The binder covers a surface built from several strands, two short helical stretches and the neighbouring loops of a bacterial nitrogen fixation protein. It is a helical minibinder of 92 residues.

Target sequence: MAEQLIAVAVANDGTIAAHAGRALQWQVYAILGEAAPCLAWTLDLTRFGCLHEWHVRGDGDRHPLHFVDIAVAASAGEGVRRRLQQRETELITTREADPIQAITAYLEGSLPKGLPHEKVACHSH

Starting binder: MSEKEEKRLEFLEKFEKYLKKLDEILQEIENSKDKKEIKKKLEEYINILKELDKLSQKYQKYLLDEDLLEIYEVHAELHKEARKANKKIKRQ

Backbone model:
């Protein structure tokens, strides 16, 4: 129950990033028993491509986010959510801005729901 | 040799030593039926894993992309093994 890997998309200011598919910075927290969440590692997807880029390329190769149990962002597109779920990574959205607060609230069952996916951010112009 | 290459090789050597130790502990847990022994071994495993996570985070900027992807996968696998061991304690 409490032993999970939770990746949280983060913006430059350390708050939870707006879009899971476009986020390049993620913080992976380990939940080991009843201990507080511990930052286990950080992911800089600049080297690997964000989830959207991986999805569009369609190469099917491993992506760092396939290895975690839960991914957290403020919003996410349906395609990104579906692909993560196919690899057994649950995508959760929340309007909570702080990664630690979001993880704590999730574990307690009180996490605020996320925002609708912003269609302007998904357009290719 | 460049500083980046020296740091990469230093990390890979340390990483291998950590993996051997963690694997030894997992074998001891797998072979044990004593909940107290398993709990003690799991605490040791978790402490070493936290040390490895910190080391990997410190050195990741020196790694090749392929190395780093494998490191992420191994870290996730090592954490999953901690989950399995913890379930063994709670089930028994």

All structures and effects on binding here are computed predictions, not measurements. Each candidate is compared with the parent sequence, the best design up to that point. Mutations are always in the binder, and the partners they touch belong to the target.

## Candidate 1: Positions 72, 73 and 80

What do Y72E, E73K and K80H do together? On the binder's third helix, Tyr72 packs against the target's Trp41, Leu43, Phe48, Pro64 and Phe67. Binder Glu73 pairs with target Arg62 and touches Phe67, while Lys80 has no steady partner.

Predicted affinity decreases sharply, and the parent stays. No reliable binding arrangement emerges, so new contacts cannot be read. Putting charge into a hydrophobic patch and reversing a salt-bridging charge are both plausible causes.

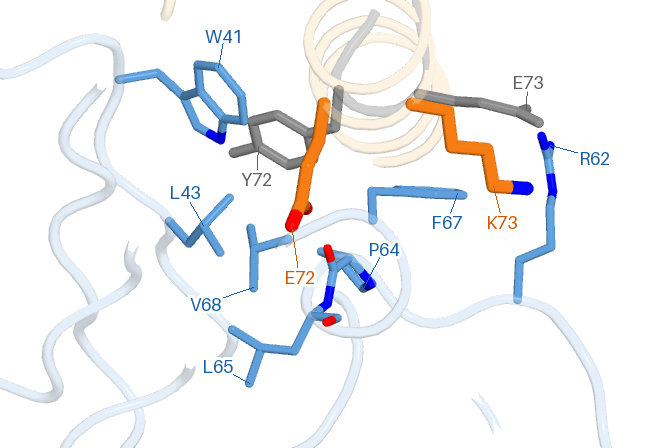
Y72E and E73K, overlaid on the parent's pose near target Trp41, Arg62 and Phe67, with old side chains gray, new ones orange and target residues blue. Here and below, any dashes link polar atoms that lie close in one sampled model; the text goes by what most predictions agree on, which may be fewer bonds.

## Candidate 2: Positions 46, 79 and 86

How do I46V, H79V and N86R fare? Ile46, on the second helix, touches target Leu32. On the third, His79 rests on target Leu5 and Asn86 hydrogen-bonds to target Glu3.

The modelled interaction gets stronger, and all three mutations enter the parent sequence. Val46 grazes the target's Leu32 and Cys38, Val79 meets Leu5 and Ala30, and Arg86 lies against Gly33. Binder Gln57 gains a hydrogen bond to target Thr42, while binder Arg83 loses its salt bridge to Asp69. Valine may suit the nonpolar surface at Leu5, but no mutation can be credited alone.

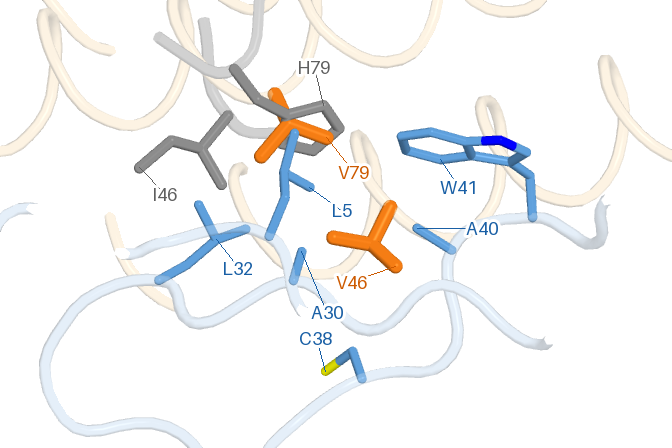
H79V and I46V beside target Leu5, Ala30, Leu32 and Cys38.

## Candidate 3: Positions 72, 73 and 86

What follows from Y72H, E73N and R86H? Tyr72 covers its hydrophobic patch and also hydrogen-bonds to the backbone of target Asp44. Glu73 touches target Phe67, and Arg86 touches Gly33.

This set is predicted to diminish binding greatly and is dropped. His72 keeps only the target's Leu43 and Pro64, Asn73 stays on Phe67, and His86 adds Leu32. Lost aromatic packing at position 72 is the likeliest cause.

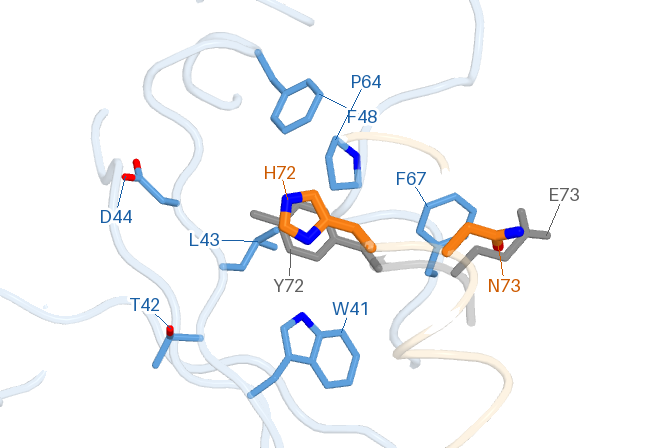
Y72H and E73N near target Trp41, Leu43, Phe48 and Phe67.

## Candidate 4: Positions 57, 72 and 87

What happens with Q57N, Y72F and K87E? Gln57 bonds to target Thr42, Tyr72 to the Asp44 backbone, and Lys87 has no lasting contact.

Predicted affinity decreases, so the parent is kept. The shorter Asn57 scarcely reaches Thr42, Phe72 loses both Trp41 and the Asp44 bond, and Glu87 remains unengaged. Either shortened side chain could be responsible.

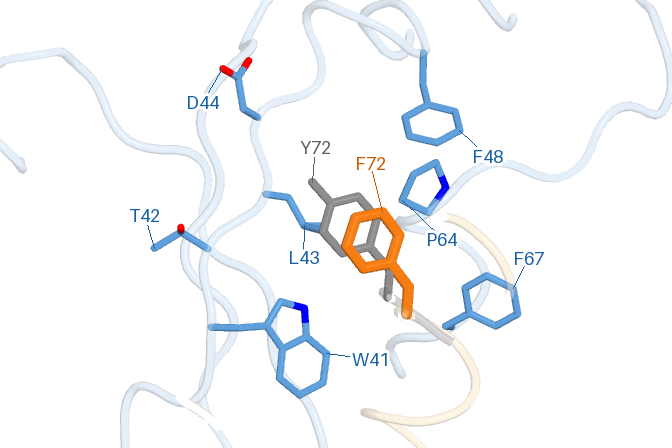
Y72F with target Trp41, Asp44, Phe48 and Phe67.

## Candidate 5: Positions 72, 79 and 83

How does the binder respond to Y72I, V79F and R83W? Tyr72 spans the patch around target Trp41, Val79 sits on Leu5 and Ala30, and Arg83 brushes Gln4 and Leu32.

The combination is expected to reduce affinity and is not adopted. Phe79 adds the target's Ala40 and Trp41, and Trp83 packs on Glu3, Gln4 and Leu32 and bonds to the Ile31 backbone. Ile72, however, retains just Leu43 and Pro64. The extra contacts apparently cannot replace a broad ring there.

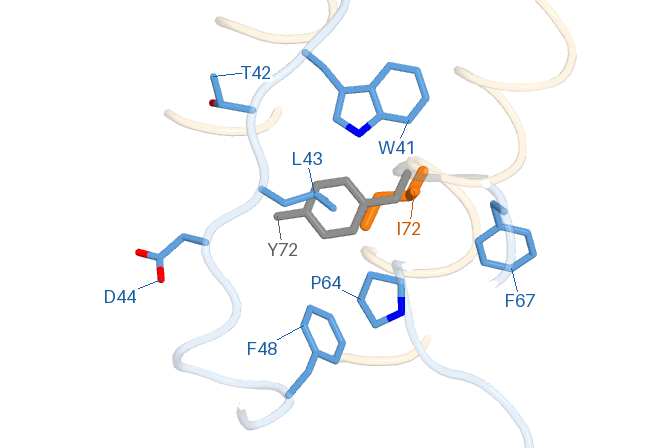
Y72I among target Trp41, Leu43, Pro64 and Phe67.

## Candidate 6: Position 72

What does Y72Q do alone? It replaces the ring lying against the target's Trp41, Leu43, Phe48, Pro64 and Phe67.

The modelled interaction gets weaker, and tyrosine stays. Gln72 hydrogen-bonds to Trp41 but no longer packs on it or on Phe48. This single change suggests that broad nonpolar contact matters more here than a new hydrogen bond.

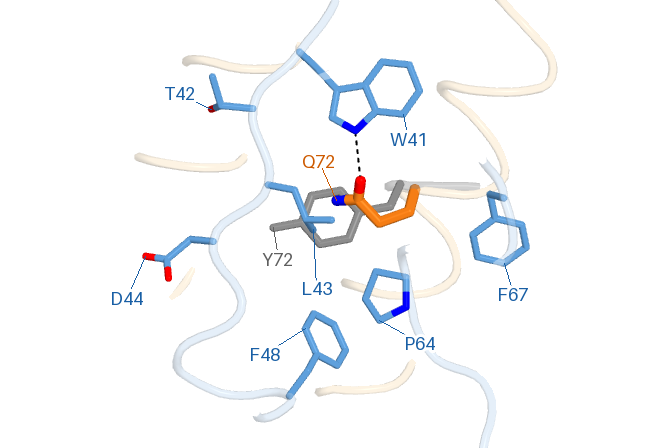
Y72Q facing target Trp41, Leu43, Phe48 and Phe67.

## Candidate 7: Positions 68, 69 and 86

Where do L68R, L69M and R86K lead? Leu68 packs on the target's Arg47 and Phe48, Leu69 on Phe48, Pro64 and Phe67, and Arg86 on Gly33.

Predicted affinity decreases steeply, and none is kept. Arg68 bonds to the target's Asp44 backbone but brings positive charge close to Arg47. Met69 adds Arg62 and His63, while Lys86 makes only glancing contacts. Repulsion from Arg47 is a reasonable suspect, though it is not tested alone.

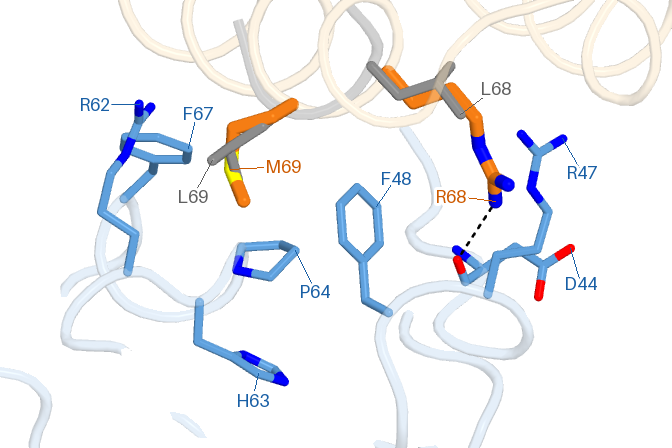
L69M and L68R near target Arg47, Phe48 and Pro64.

## Candidate 8: Positions 73, 75 and 82

What is the effect of E73K, H75N and A82V? Glu73 touches target Phe67, His75 rests on Trp41, and Ala82 just reaches Leu32.

Together they are predicted to diminish binding, leaving the parent in place. All three keep their partners, with Val82 packing more fully. Nearby, binder Leu69 leaves target Phe67 and binder Ala76 leaves Trp41. That loosening may matter, as may placing lysine near the target's Arg62.

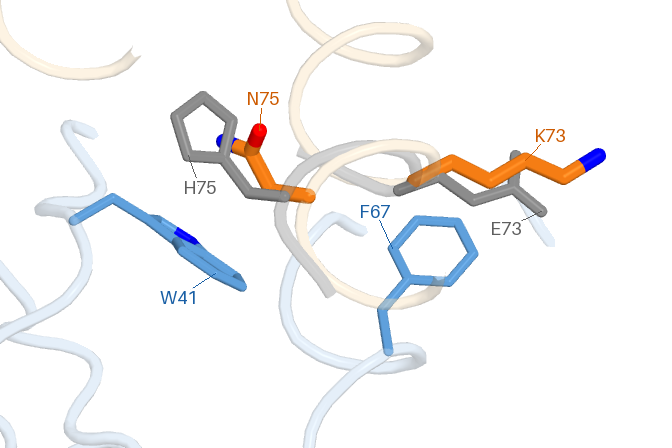
E73K and H75N beside target Trp41 and Phe67.

## Candidate 9: Position 65

What does D65L change? Asp65, early in the third helix, forms a salt bridge with target Arg47.

Predicted affinity increases greatly, and Leu65 joins the parent sequence. It packs on the target's Arg47 and Phe48, while binder Val46 and Val79 settle on Leu32 and Gln60 meets Asp44. In this background, nonpolar packing and the accompanying adjustments seem to outweigh the salt bridge.

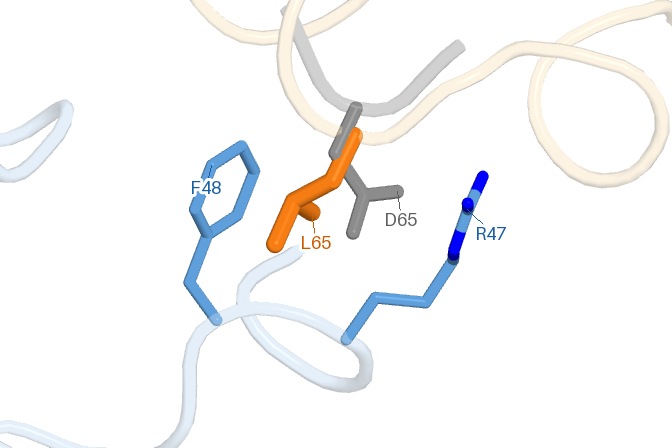
D65L next to target Arg47 and Phe48.

## Candidate 10: Position 53

How does D53F play out? Asp53, on the second helix, touches target Trp41 and hydrogen-bonds to the side chain and backbone of Thr42.

The mutation is predicted to boost binding and is carried forward. The binder shifts, placing Phe53 on the target's Ala30, Cys38 and Ala40. Binder Lys50 gains Leu32 and Cys38, Gln57 trades Thr42 for the Leu39 backbone, and Gln60 leaves Asp44. These small target side chains probably leave room for a ring to lie against the strands.

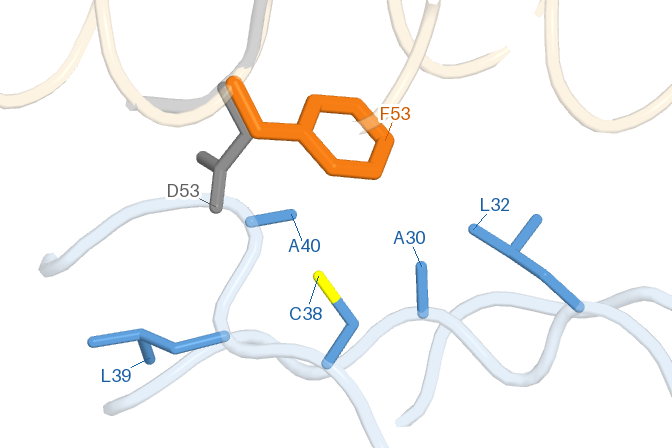
D53F near target Ala30, Cys38 and Ala40, with the earlier binder overlaid on this candidate's pose.

## Candidate 11: Position 61

What comes of K61E? Lys61, on the second helix, has no consistent target contact.

Predicted affinity is essentially unchanged, and lysine stays. Glu61 finds no partner either, which probably explains why the charge reversal matters little.

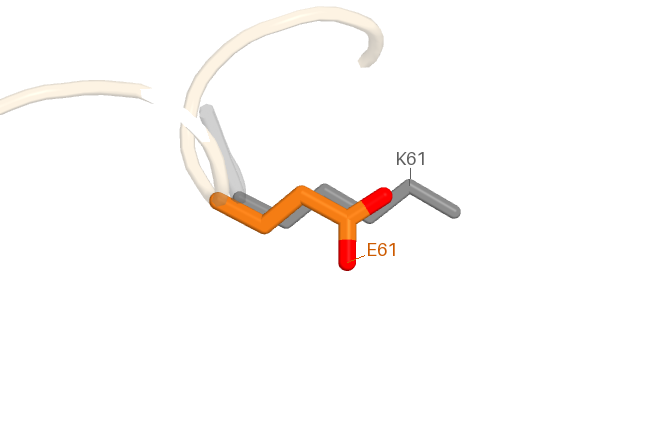
K61E, with no target residue near enough to draw.

## Candidate 12: Position 65

What does L65D do in the present parent? Leu65 packs on the target's Arg47 and Phe48.

The modelled interaction holds about level, and leucine is retained. Asp65 restores the salt bridge and touches both residues, although binder Tyr72 loses Phe48. Leucine's earlier advantage thus seems to depend on context, perhaps fading with the shift that accompanies Phe53.

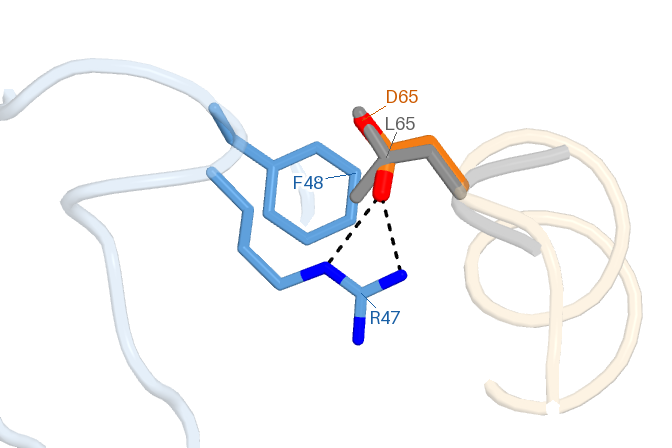
L65D beside target Arg47 and Phe48.

## Candidate 13: Position 72

How does Y72W compare? Tyr72 contacts the target's Trp41, Leu43, Phe48, Pro64 and Phe67.

Expected affinity hardly moves, so the parent stands. Trp72 keeps all these partners, suggesting that another large aromatic ring can do the same job.

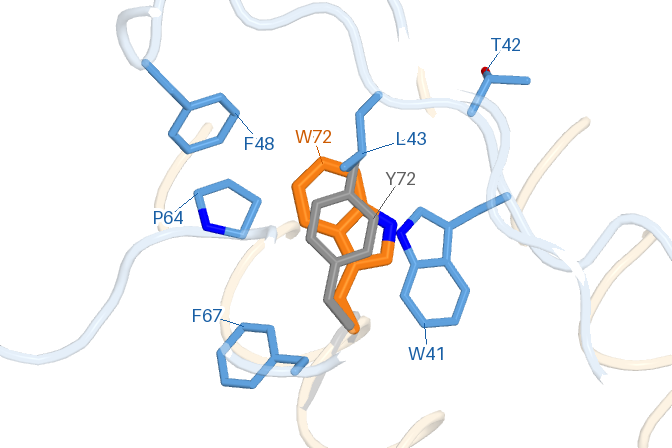
Y72W among target Trp41, Leu43, Phe48, Pro64 and Phe67.

## Candidate 14: Position 75

What results from H75Y? His75 lies against target Trp41.

Predicted binding is much the same, and histidine remains. Tyr75 also packs on Trp41, so its larger ring appears to add little.

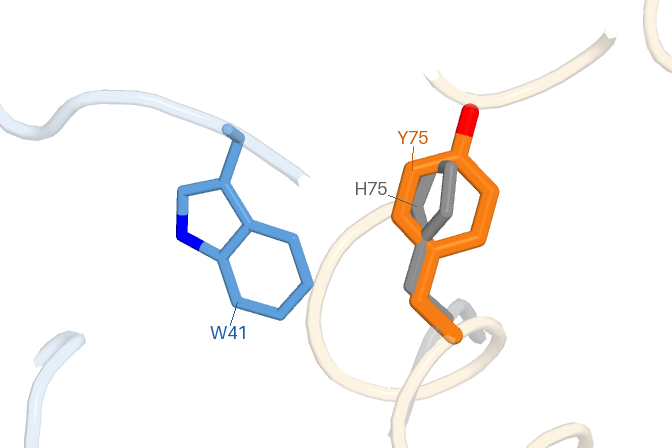
H75Y against target Trp41.

## Candidate 15: Positions 53, 60 and 76

What do F53M, Q60N and A76I bring? Phe53 covers the target's Ala30, Cys38 and Ala40, Gln60 now bonds to Thr42, and Ala76 touches Phe67.

The modelled interaction gets much weaker, and the set is discarded. Met53 loses Cys38, Asn60 hardly reaches Thr42, and Ile76 meets Leu5 instead of Phe67. Binder Tyr72 also loses target Phe48 and Phe67. Added bulk at position 76 may disturb this packing, but the other losses could contribute.

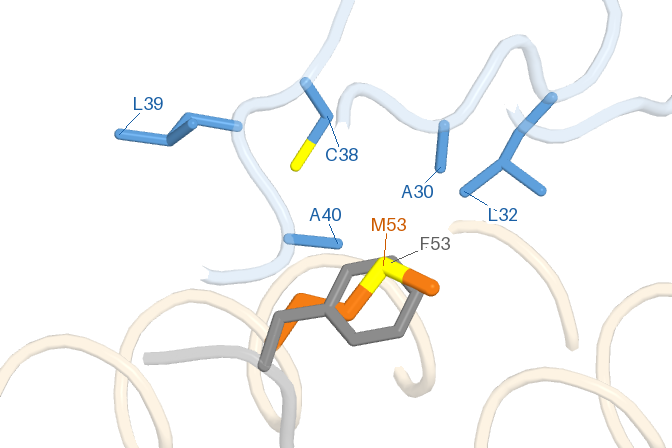
F53M near target Ala30, Cys38 and Ala40.

## Candidate 16: Positions 57, 65 and 69

How do Q57N, L65W and L69Q affect the complex? Gln57 bonds to the backbone of target Leu39 and Ala40 and packs on both and Trp41. Leu65 touches the target's Arg47 and Phe48, and Leu69 touches Phe48 and Pro64.

They are expected to reduce affinity and are left behind. Asn57 bonds instead to the target backbone at Ala40 and Thr42, and Trp65 meets Phe48, Trp54 and Pro64. Gln69 exchanges its packing for a bond to the Arg62 backbone. Weaker packing at positions 57 and 69 may explain the result.

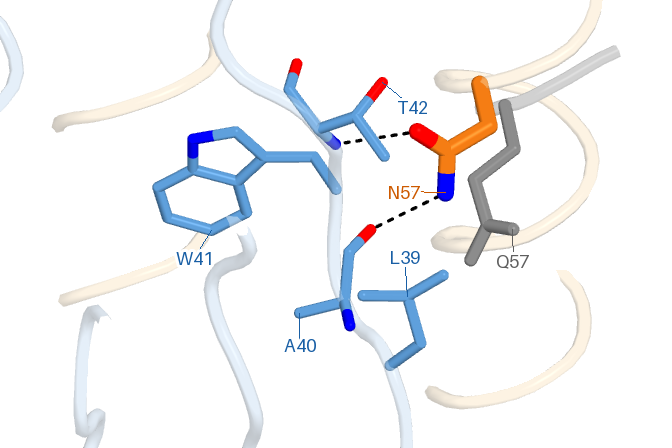
Q57N along target Leu39, Ala40, Trp41 and Thr42.

## Candidate 17: Position 65

What happens with L65E? Leu65 rests on the target's Arg47 and Phe48.

No clear change in affinity is predicted, and the parent is kept. Glu65 touches Phe48 without pairing with Arg47. As with aspartate, this position now seems tolerant of negative charge.

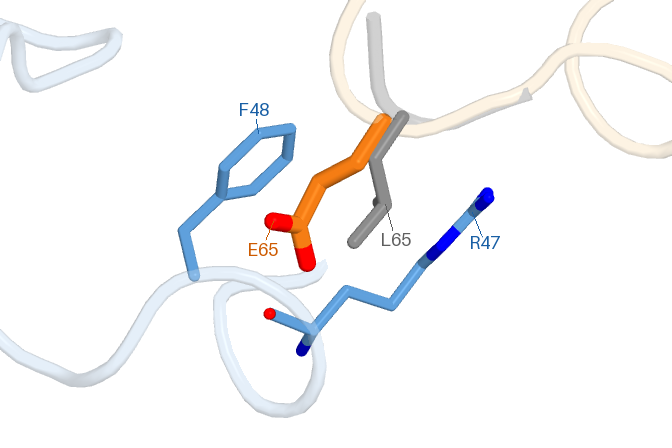
L65E near target Arg47 and Phe48.

## Candidate 18: Positions 49, 60 and 72

What do L49Y, Q60M and Y72R produce? Leu49 skims target Leu32, Gln60 bonds to Thr42, and Tyr72 fills the patch between Trp41 and Phe67.

Predicted affinity decreases markedly, and the parent stays. Tyr49 packs on the target's Leu32 and Met60 on Trp41 and Leu43, but Arg72 retains only Phe67. Binder Leu69 also loses target Phe48. Exchanging the central ring for a charged chain probably does much of the damage.

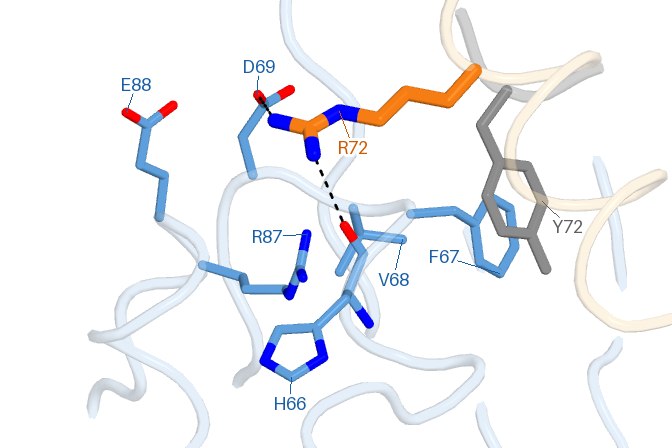
Y72R near target His66, Phe67, Val68 and Asp69, with the earlier binder overlaid on this candidate's pose.

## What the target wants

The best design is candidate 10, carrying I46V, D53F, D65L, H79V and N86R. Its predicted affinity is far above that of the starting binder, and its interface is modelled with confidence.

Final binder: MSEKEEKRLEFLEKFEKYLKKLDEILQEIENSKDKKEIKKKLEEYVNILKELFKLSQKYQKYLLLEDLLEIYEVHAELVKEARKARKKIKRQ

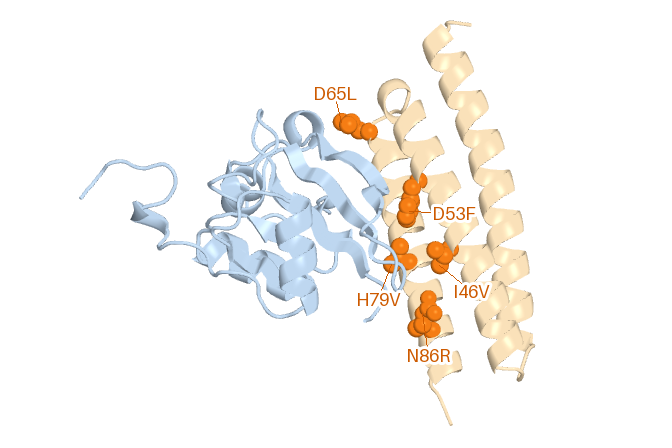
The final complex, with the target pale blue, the binder pale orange and side chains that differ from the start as orange spheres.

The predictions favor a large aromatic residue at binder position 72, tyrosine or tryptophan, spanning the target's Trp41, Leu43, Phe48, Pro64 and Phe67. Around it, the best design has leucines at 68 and 69 on Phe48, a ring at 75 on Trp41, and a small alanine at 76 and glutamate at 73 by Phe67, the latter pairing with Arg62.

Along the target's strands, they favor phenylalanine at binder position 53 over Ala30, Cys38 and Ala40. Glutamines at 57 and 60 supply hydrogen bonds, Val79 covers target Leu5, and Arg83 and Arg86 engage target Glu3, though none of these is tested singly. Leucine at 65 is favored before Phe53 arrives, after which aspartate or glutamate does about as well.

The predictions argue against smaller or charged residues at binder position 72. With less certainty, because the mutations come in groups, they also discourage positive charge at 68 or 73, a polar residue at 69, bulk at 76, and shortening either glutamine.